# Fitting a nanobody to a Sporosarcina GAF domain protein

How does a binder grip a surface where oily side chains lie among acids, amides and exposed backbone? Covering hydrocarbon is usually favorable, but burying a polar group costs energy unless a new partner replaces water. This is the problem posed by a patch of helices and loops on the target, a GAF domain-containing protein from Sporosarcina.

Target sequence: MASQAAFNYQQQVEEIRQAMQCDFVALALVQSEERHFQIRWEFASGNLSQRFRRIILQSGKGIAGIVFKTGKPVFAPDAEKYCTKEDLYNYPIIAAEQIESFAAIPLFKYNRVKGILLAGCRKNNCMSIEKFELLKSLVAPTFGPYYSEELTRK

Starting nanobody: QVQLQESGGGLVQAGGSLRLSCAASGYPISNFTVAWYRQAPGKEREFVAAILLKDKIYYADSVKGRFTISRDNAKNTVYLQMNSLKPEDTAVYYCAALRRRSGILYSYWGQGTQVTVSS

Here is the predicted structure of the unmutated complex.
């Protein structure tokens, strides 16, 4: 968290949204407490409301919690095939922002997931495999103080 | 700071071809990812194609097989060759140069060039 004040997260979230030409980009940050982690959406561009700020996630919960737990991206060109209507309440960012396609990638510090960057569209197939690859390329190799991939030492 | 100027737009009949140019000044275009976008009247801007560093290329599904992006470093220019044009390709076309430096993404945009495809 020490370098967050020098890096303009909001401005970079906005730059990514413009380069992607998608509807929504948000950054979740991981905060450590003595016994557990909290994952909160801290910055957003293209949001429909401020409801994202009220979402608090744990490991394995919601899109950000899944990326935190697995350390792997989630790519859903059709959000309904990833999370059915029955599961939508388990994915509050998707519900709150009416996302129909999305990609979410982990951001690493000290070889641990410390942030999650989500890009989404309000139409299915707008977040295509091509846009997912573009997103990864735009964030690599670093996003502020974070690496866009887990570092593998040889 | 890189400056971009698009050219090559115009009026063309359906089935025809145009080549758009994105000419850079101030910095070598080889230092940037370059992407093309388009915006039709009353619609949101959409991604068309990108050429990344080391020349990895991506296309939107709607143009794949018809459009080709290329880079000519000697002319400091990126091209978008548009073949088999359709009326739905009508839009203002923009290029942008994108560079990540010290963890920060910088983007630089051209002014756009109009493409009109008549039926």
């Amino acid at each position: 968290m020490a370098s967050q004040a020098a890096f303009n997260y909001q401005q970079q979230v906005e730059e990514i949204r413009q380069a992607m030409q998608c509807d929504f980009v948000a950054l979740a940050l991981v905060q450590s407490e003595e016994r557990h982690f909290q994952i909160r959406w801290e910055f957003a561009s293209g949001n429909l409301s401020q409801r994202f700020r009220r979402i608090i996630l744990q490991s394995g919960k919601g899109i950000a919690g899944i990326v935190f737990k697995t350390g792997k991206p989630v790519f859903a060109p059709d959000a309904e095939k990833y999370c059915t209507k029955e599961d939508l309440y388990n994915y509050p960012i998707i519900a709150a922002e009416q996302i129909e396609s999305f990609a979410a990638i982990p951001l690493f510090k000290y070889n641990r997931v410390k942030g999650i960057l989500l890009a989404g569209c309000r139409k299915n197939n707008c977040m295509s495999i091509e846009k997912f690859e573009l997103l990864k390329s735009l964030v690599a190799p670093t996003f502020g103080p974070y690496y866009s991939e887990e570092l593998t030492r040889k | 700071q890189v400056q971009l100027q698009e050219s090559g737009g115009g009026l063309v009949q359906a089935g025809g071809s145009l080549r758009l140019s994105c000419a850079a000044s101030g910095y070598p275009i080889s230092n940037f990812t370059v992407a093309w976008y388009r915006q039709a009247p009353g619609k949101e801007r959409e991604f068309v194609a990108a050429i990344l560093l080391k020349d990895k290329i991506y296309y939107a599904d709607s143009v794949k097989g018809r459009f080709t992006i290329s880079r000519d470093n000697a002319k400091n220019t990126v091209y978008l060759q548009m073949n088999s044009l359709k009326p739905e390709d009508t839009a203002v076309y923009y290029c942008a140069a994108l560079r990540r430096r010290s963890g920060i993404l910088y983007s630089y945009w051209g002014q756009g060039t109009q493409v009109t495809v008549s039926s």

All structures and binding effects here are computed, and experiments would be needed to confirm them. Numbering is sequential along each chain, following no antibody scheme. Each mutant is made from and compared with the incumbent, the best design so far.

## Lysine in place of Tyr59

What does lysine in place of Tyr59 do to the strength of the complex? Nothing notable is predicted, and the starting design remains the incumbent. Either side chain at this framework position only grazes target Glu130, so the new charge gains no salt bridge.

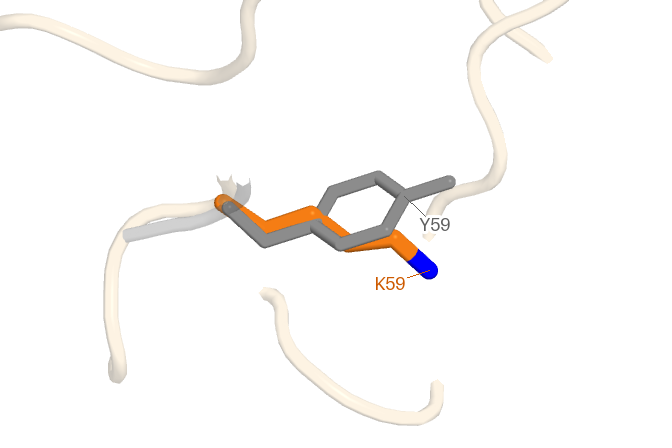
Lysine (orange) in place of Tyr59 (gray), with no target residue (blue in other close-ups) near enough to draw. In every panel, a dashed line is a polar contact in that particular model; a bond that most other predictions lack is treated as absent in the text.

## Arginine in place of Ser107

Would arginine in place of Ser107 tighten or loosen the grip on the target? Loosen it greatly, by prediction. This serine in CDR3, the third binding loop, hydrogen-bonds to target Glu15. Arginine may be too large here, although the mutant yields no reliable structure to confirm that.

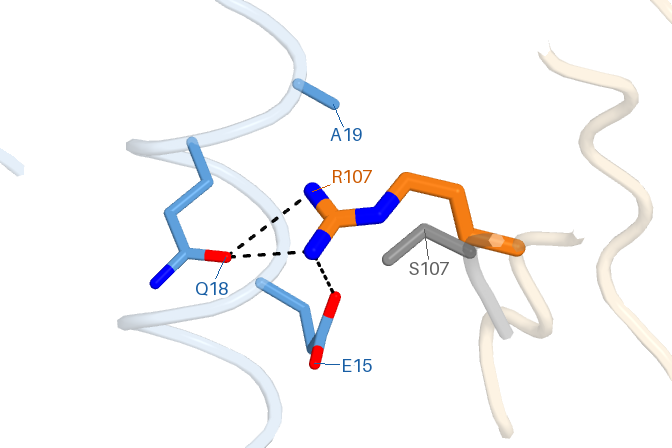
Arginine in place of Ser107, beside target Glu15, Gln18 and Ala19.

## Aspartate in place of Leu105

Does aspartate in place of Leu105 affect how the nanobody binds? It seems to: predicted binding weakens sharply. The CDR3 leucine lies against target Glu15 and Ile16, its backbone hydrogen-bonded to target Gln12. The mutant cannot be placed with confidence, plausibly because it trades hydrocarbon for negative charge beside an acid.

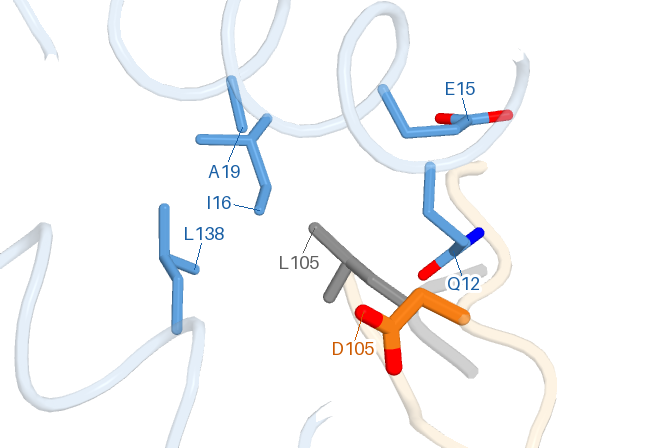
Aspartate in place of Leu105, overlaid on the incumbent's pose near target Gln12, Glu15 and Ile16.

## Aspartate in place of Tyr58

Does aspartate in place of Tyr58 tend to improve or spoil binding? It tends to spoil it in the model. The tyrosine, in CDR2, rests on target Glu130 and Glu133. Aspartate reaches only Glu130, where like charges probably add to the cost of lost packing.

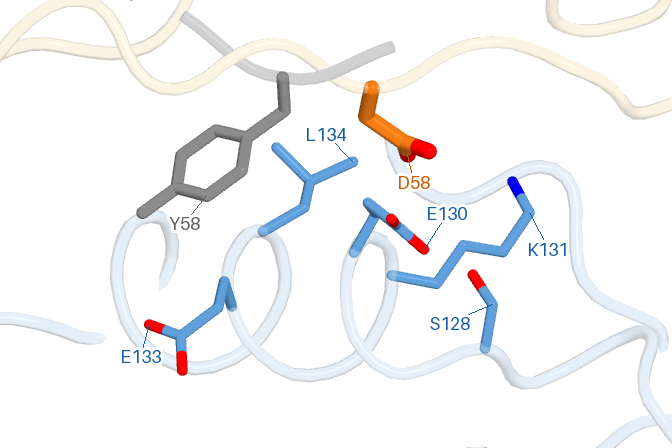
Aspartate in place of Tyr58, near target Glu130, Glu133 and Leu134.

## Isoleucine in place of Arg100

What's the binding outcome of isoleucine in place of Arg100? A predicted improvement, making this mutant the incumbent. The CDR3 arginine hydrogen-bonds to the target backbone at Leu138 and Thr142 and touches target Val139, Thr142 and Phe143. Isoleucine instead nestles against target Leu138, Val139 and Ala140, a nonpolar stretch that appears to suit it. Binder Ser107 also gains a backbone hydrogen bond to target Glu15.

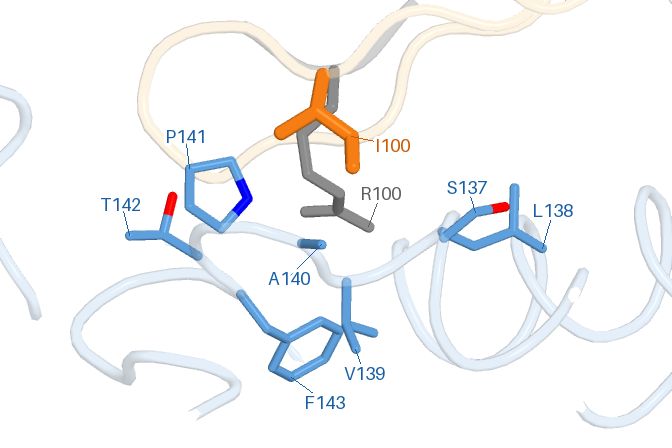
Isoleucine in place of Arg100, along target Ser137 through Phe143.

## Alanine in place of Gly103

What does alanine in place of Gly103 do to the strength of the complex? It is predicted to weaken it greatly. This CDR3 glycine's backbone hydrogen-bonds to target Thr142 and Gly144. Alanine touches both but loses the Thr142 bond, suggesting that even a methyl group disturbs the backbone fit.

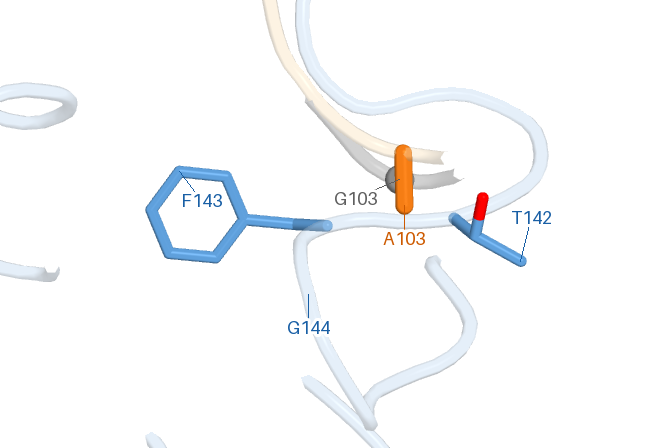
Alanine in place of Gly103, beside target Thr142, Phe143 and Gly144.

## Methionine in place of Leu105

Would methionine in place of Leu105 tighten or loosen the grip? Loosen it substantially, in the model. The incumbent's leucine contacts target Glu15, Ile16 and Leu138. Methionine misses Leu138, and binder Ser107 loses its backbone bond to target Glu15. Hydrophobicity without leucine's branched shape seems insufficient.

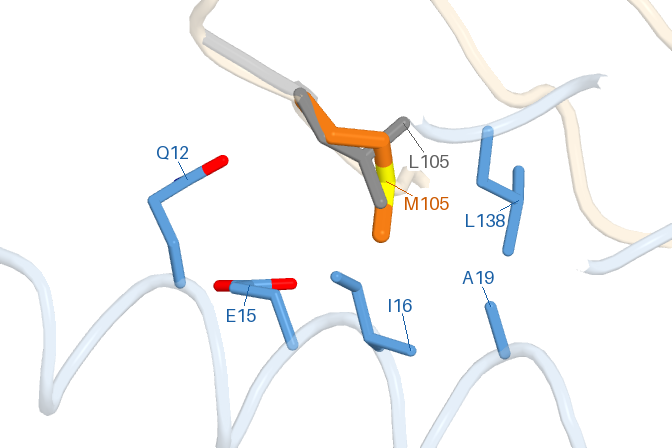
Methionine in place of Leu105, among target Glu15, Ile16 and Leu138.

## Valine in place of Leu105

Does valine in place of Leu105 affect binding? It seems to: computed binding weakens, though less than with methionine. Valine retains target Glu15 and Leu138 but loses target Ile16, presumably because it is shorter. Binder Ile100 also loses touch with target Val139.

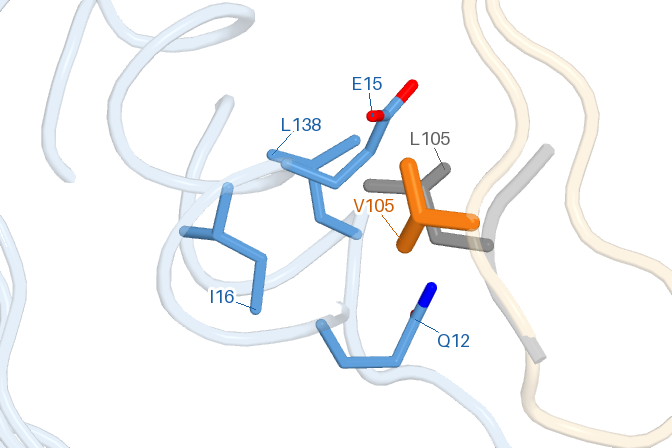
Valine in place of Leu105, among target Gln12, Glu15, Ile16 and Leu138.

## Phenylalanine in place of Leu98

Does phenylalanine in place of Leu98 tend to improve or spoil binding? It tends to improve predicted binding, and the substitution is carried forward. The incumbent's CDR3 leucine meets only target Ala19. The larger ring spans target Ala19 and Leu138, probably burying more nonpolar surface, while binder Ser107 adds packing against target Glu15.

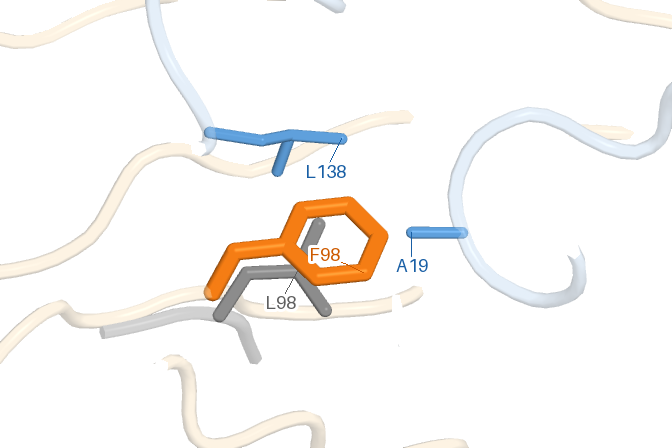
Phenylalanine in place of Leu98, with target Ala19 and Leu138.

## Valine in place of Thr33

What's the binding outcome of valine in place of Thr33? A computed improvement, and this mutant becomes the incumbent. The substitution swaps a hydroxyl for a methyl in CDR1. Both residues merely brush target Leu134 and Ser137, and binder Ile100 loses contact with target Val139 and Ala140, so the contacts do not explain the gain.

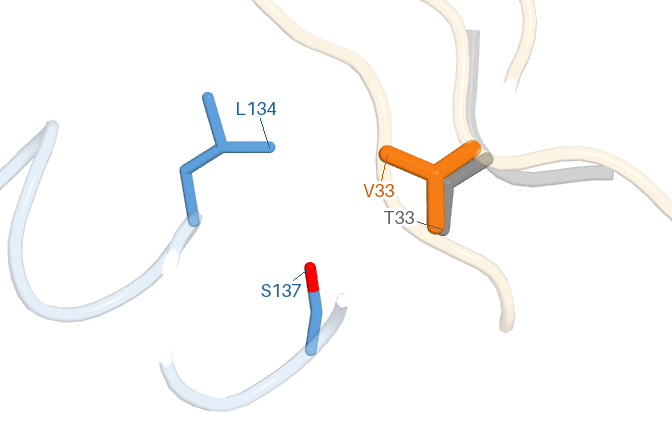
Valine in place of Thr33, near target Leu134 and Ser137.

## Serine in place of Leu105

What does serine in place of Leu105 do to the strength of the complex? It is expected to weaken it severely. No trustworthy bound structure emerges, but small, polar serine is unlikely to replace leucine's packing against target Glu15, Ile16 and Leu138.

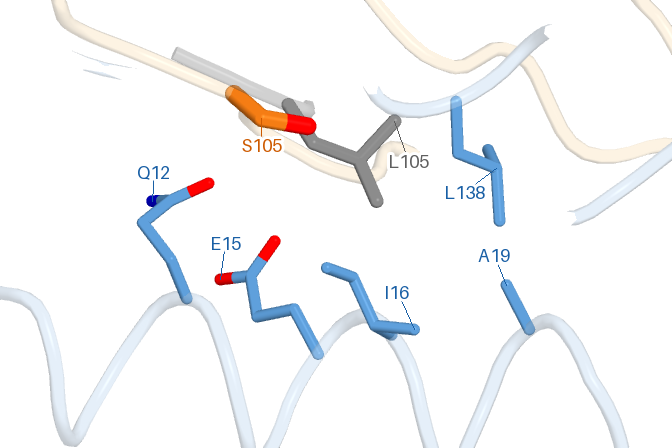
Serine in place of Leu105, with target Glu15, Ile16 and Leu138.

## Glutamine in place of Leu52

Would glutamine in place of Leu52 tighten or loosen the grip? Loosen it greatly, by prediction. Both residues touch target Ser137 from CDR2, so the cost may arise elsewhere: binder Phe47 parts from target Glu130 and Lys131, and binder Ser107 loses its backbone bond to target Glu15.

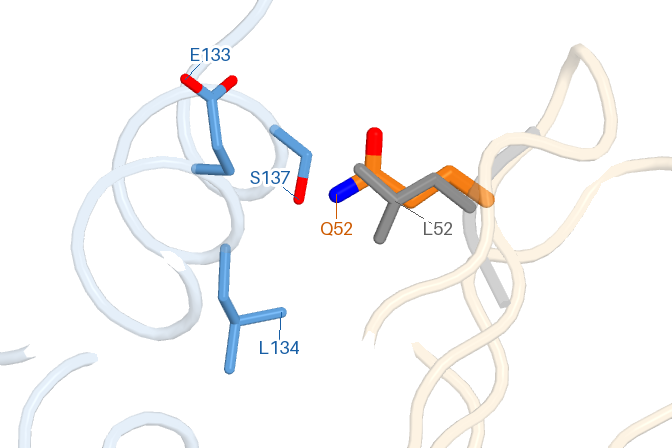
Glutamine in place of Leu52, near target Glu133, Leu134 and Ser137.

## Leucine in place of Gly103

Does leucine in place of Gly103 affect binding? It seems to: modelled binding weakens drastically, and the bound arrangement becomes uncertain. As with alanine, a side chain probably hinders the close approach that lets glycine hydrogen-bond to target Thr142 and Gly144.

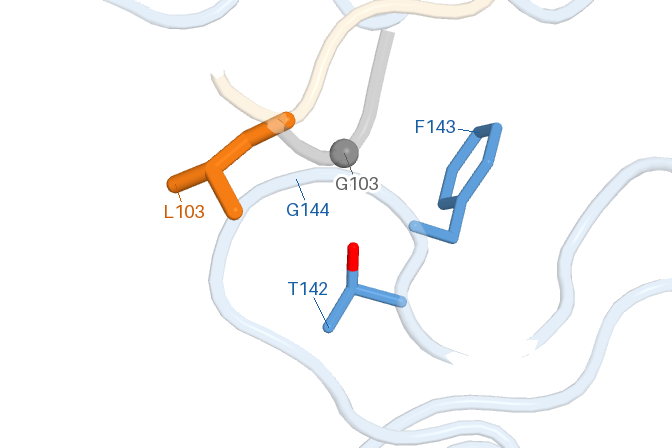
Leucine in place of Gly103, with target Thr142, Phe143 and Gly144.

## Lysine in place of Ile100

Does lysine in place of Ile100 tend to improve or spoil binding? In the model it seems to do neither, so isoleucine stays. Lysine gives up packing against target Leu138 but touches target Val139 and hydrogen-bonds to the target backbone at Leu138, Val139 and Thr142. The exchange appears roughly even.

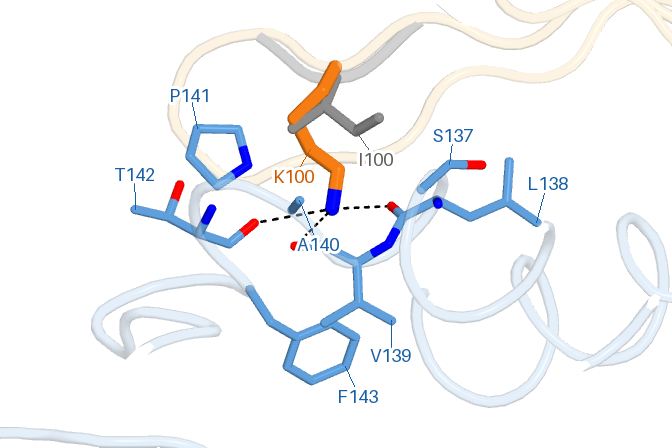
Lysine in place of Ile100, along target Ser137 through Phe143.

## Arginine in place of Ile100

What's the binding outcome of arginine in place of Ile100? A large predicted reduction. Arginine trades isoleucine's packing against target Leu138 for its original contacts. Meanwhile, binder Leu105 loses target Ile16, binder Phe47 loses target Glu130, and binder Ser107 loses its backbone bond to target Glu15. Since lysine is tolerated, arginine's bulk or shape is a likelier cause than its charge.

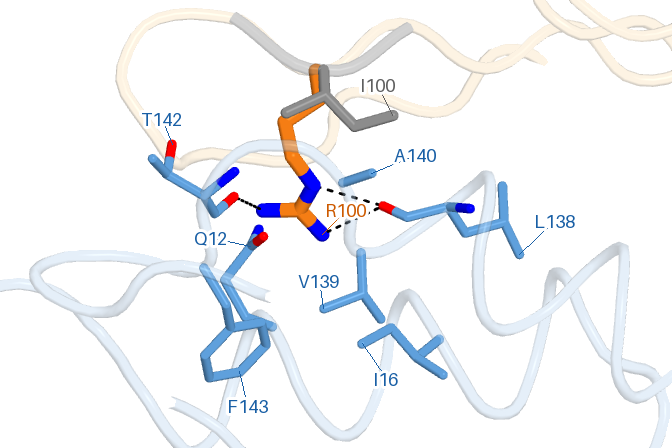
Arginine in place of Ile100, near target Leu138, Val139, Thr142 and Phe143.

## Leucine in place of Tyr59

What does leucine in place of Tyr59 do to the strength of the complex? Nothing notable, by prediction, so tyrosine stays. Although binder Phe47 gains contact with target Leu134, leucine, like tyrosine, scarcely reaches target Glu130.

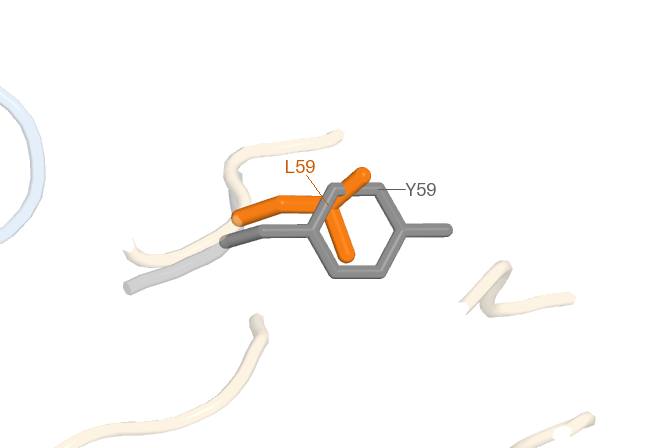
Leucine in place of Tyr59, with no target residue close enough to show.

## Tryptophan in place of Leu52

Would tryptophan in place of Leu52 tighten or loosen the grip? Loosen it sharply, in the model. Where leucine simply touches target Ser137, tryptophan hydrogen-bonds to it and leans on target Leu134. Yet binder Phe47 loses target Lys131, and binder Ser107 its backbone bond to target Glu15. As with glutamine, the wider fit seems disturbed.

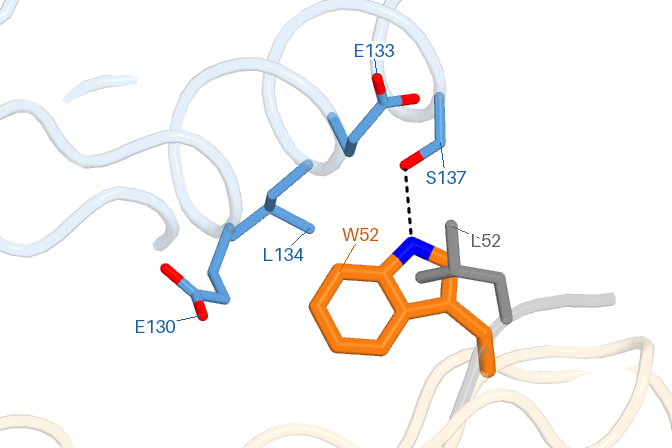
Tryptophan in place of Leu52, near target Glu133, Leu134 and Ser137.

## Asparagine in place of Tyr58

Does asparagine in place of Tyr58 affect binding? It seems to: predicted binding weakens. Asparagine still touches target Glu130 and adds a hydrogen bond to its backbone, but misses target Glu133. Binder Phe47 also loses target Glu130 and Lys131. Both this neutral residue and aspartate fall short, suggesting that the ring itself matters.

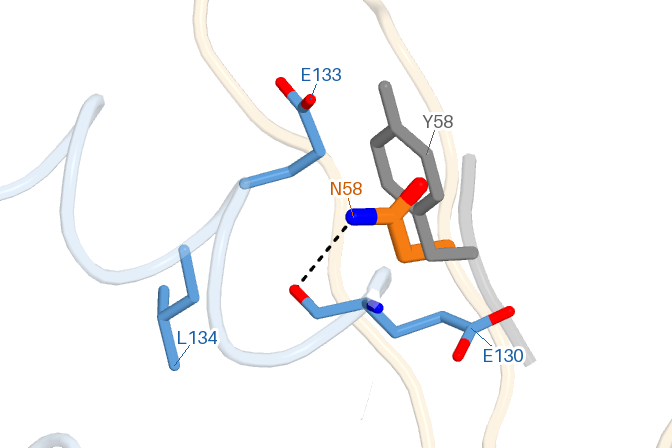
Asparagine in place of Tyr58, near target Glu130, Glu133 and Leu134.

## What this target wants from a binder

The best design carries valine in place of Thr33, phenylalanine in place of Leu98 and isoleucine in place of Arg100. It is predicted to bind far better than the start, with a confidently modelled interface.

Final nanobody: QVQLQESGGGLVQAGGSLRLSCAASGYPISNFVVAWYRQAPGKEREFVAAILLKDKIYYADSVKGRFTISRDNAKNTVYLQMNSLKPEDTAVYYCAAFRIRSGILYSYWGQGTQVTVSS

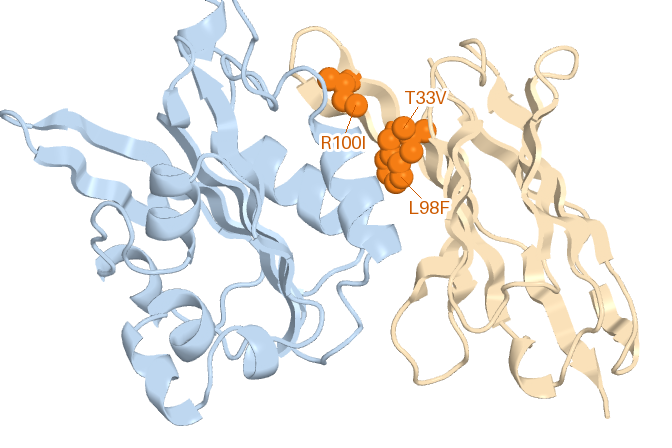
The final complex, with the target pale blue, the binder pale orange and the substituted side chains as orange spheres.

In CDR3, the predictions favor well-fitted nonpolar side chains around target Leu138: phenylalanine at binder position 98, leucine at 105 and isoleucine at 100, where lysine does about as well. They also favor binder Gly103 for backbone hydrogen bonds to the target's loop, and binder Ser107 for bonds to target Glu15.

Elsewhere on the binder, they favor valine at 33, leucine at 52 and tyrosine's ring at 58, while position 59 tolerates both replacements tried. The binder's framework contributes packing from Tyr37, Arg45, Phe47 and Trp109 and a salt bridge from Lys64 to target Glu130, although no substitution tests these.

The predictions argue against adding a side chain at binder position 103, putting arginine at 100 or 107, shrinking 58 to a small polar residue, or replacing leucine at 52 or 105. On this modelled surface, a new hydrogen bond is no assurance of better binding when the surrounding fit suffers.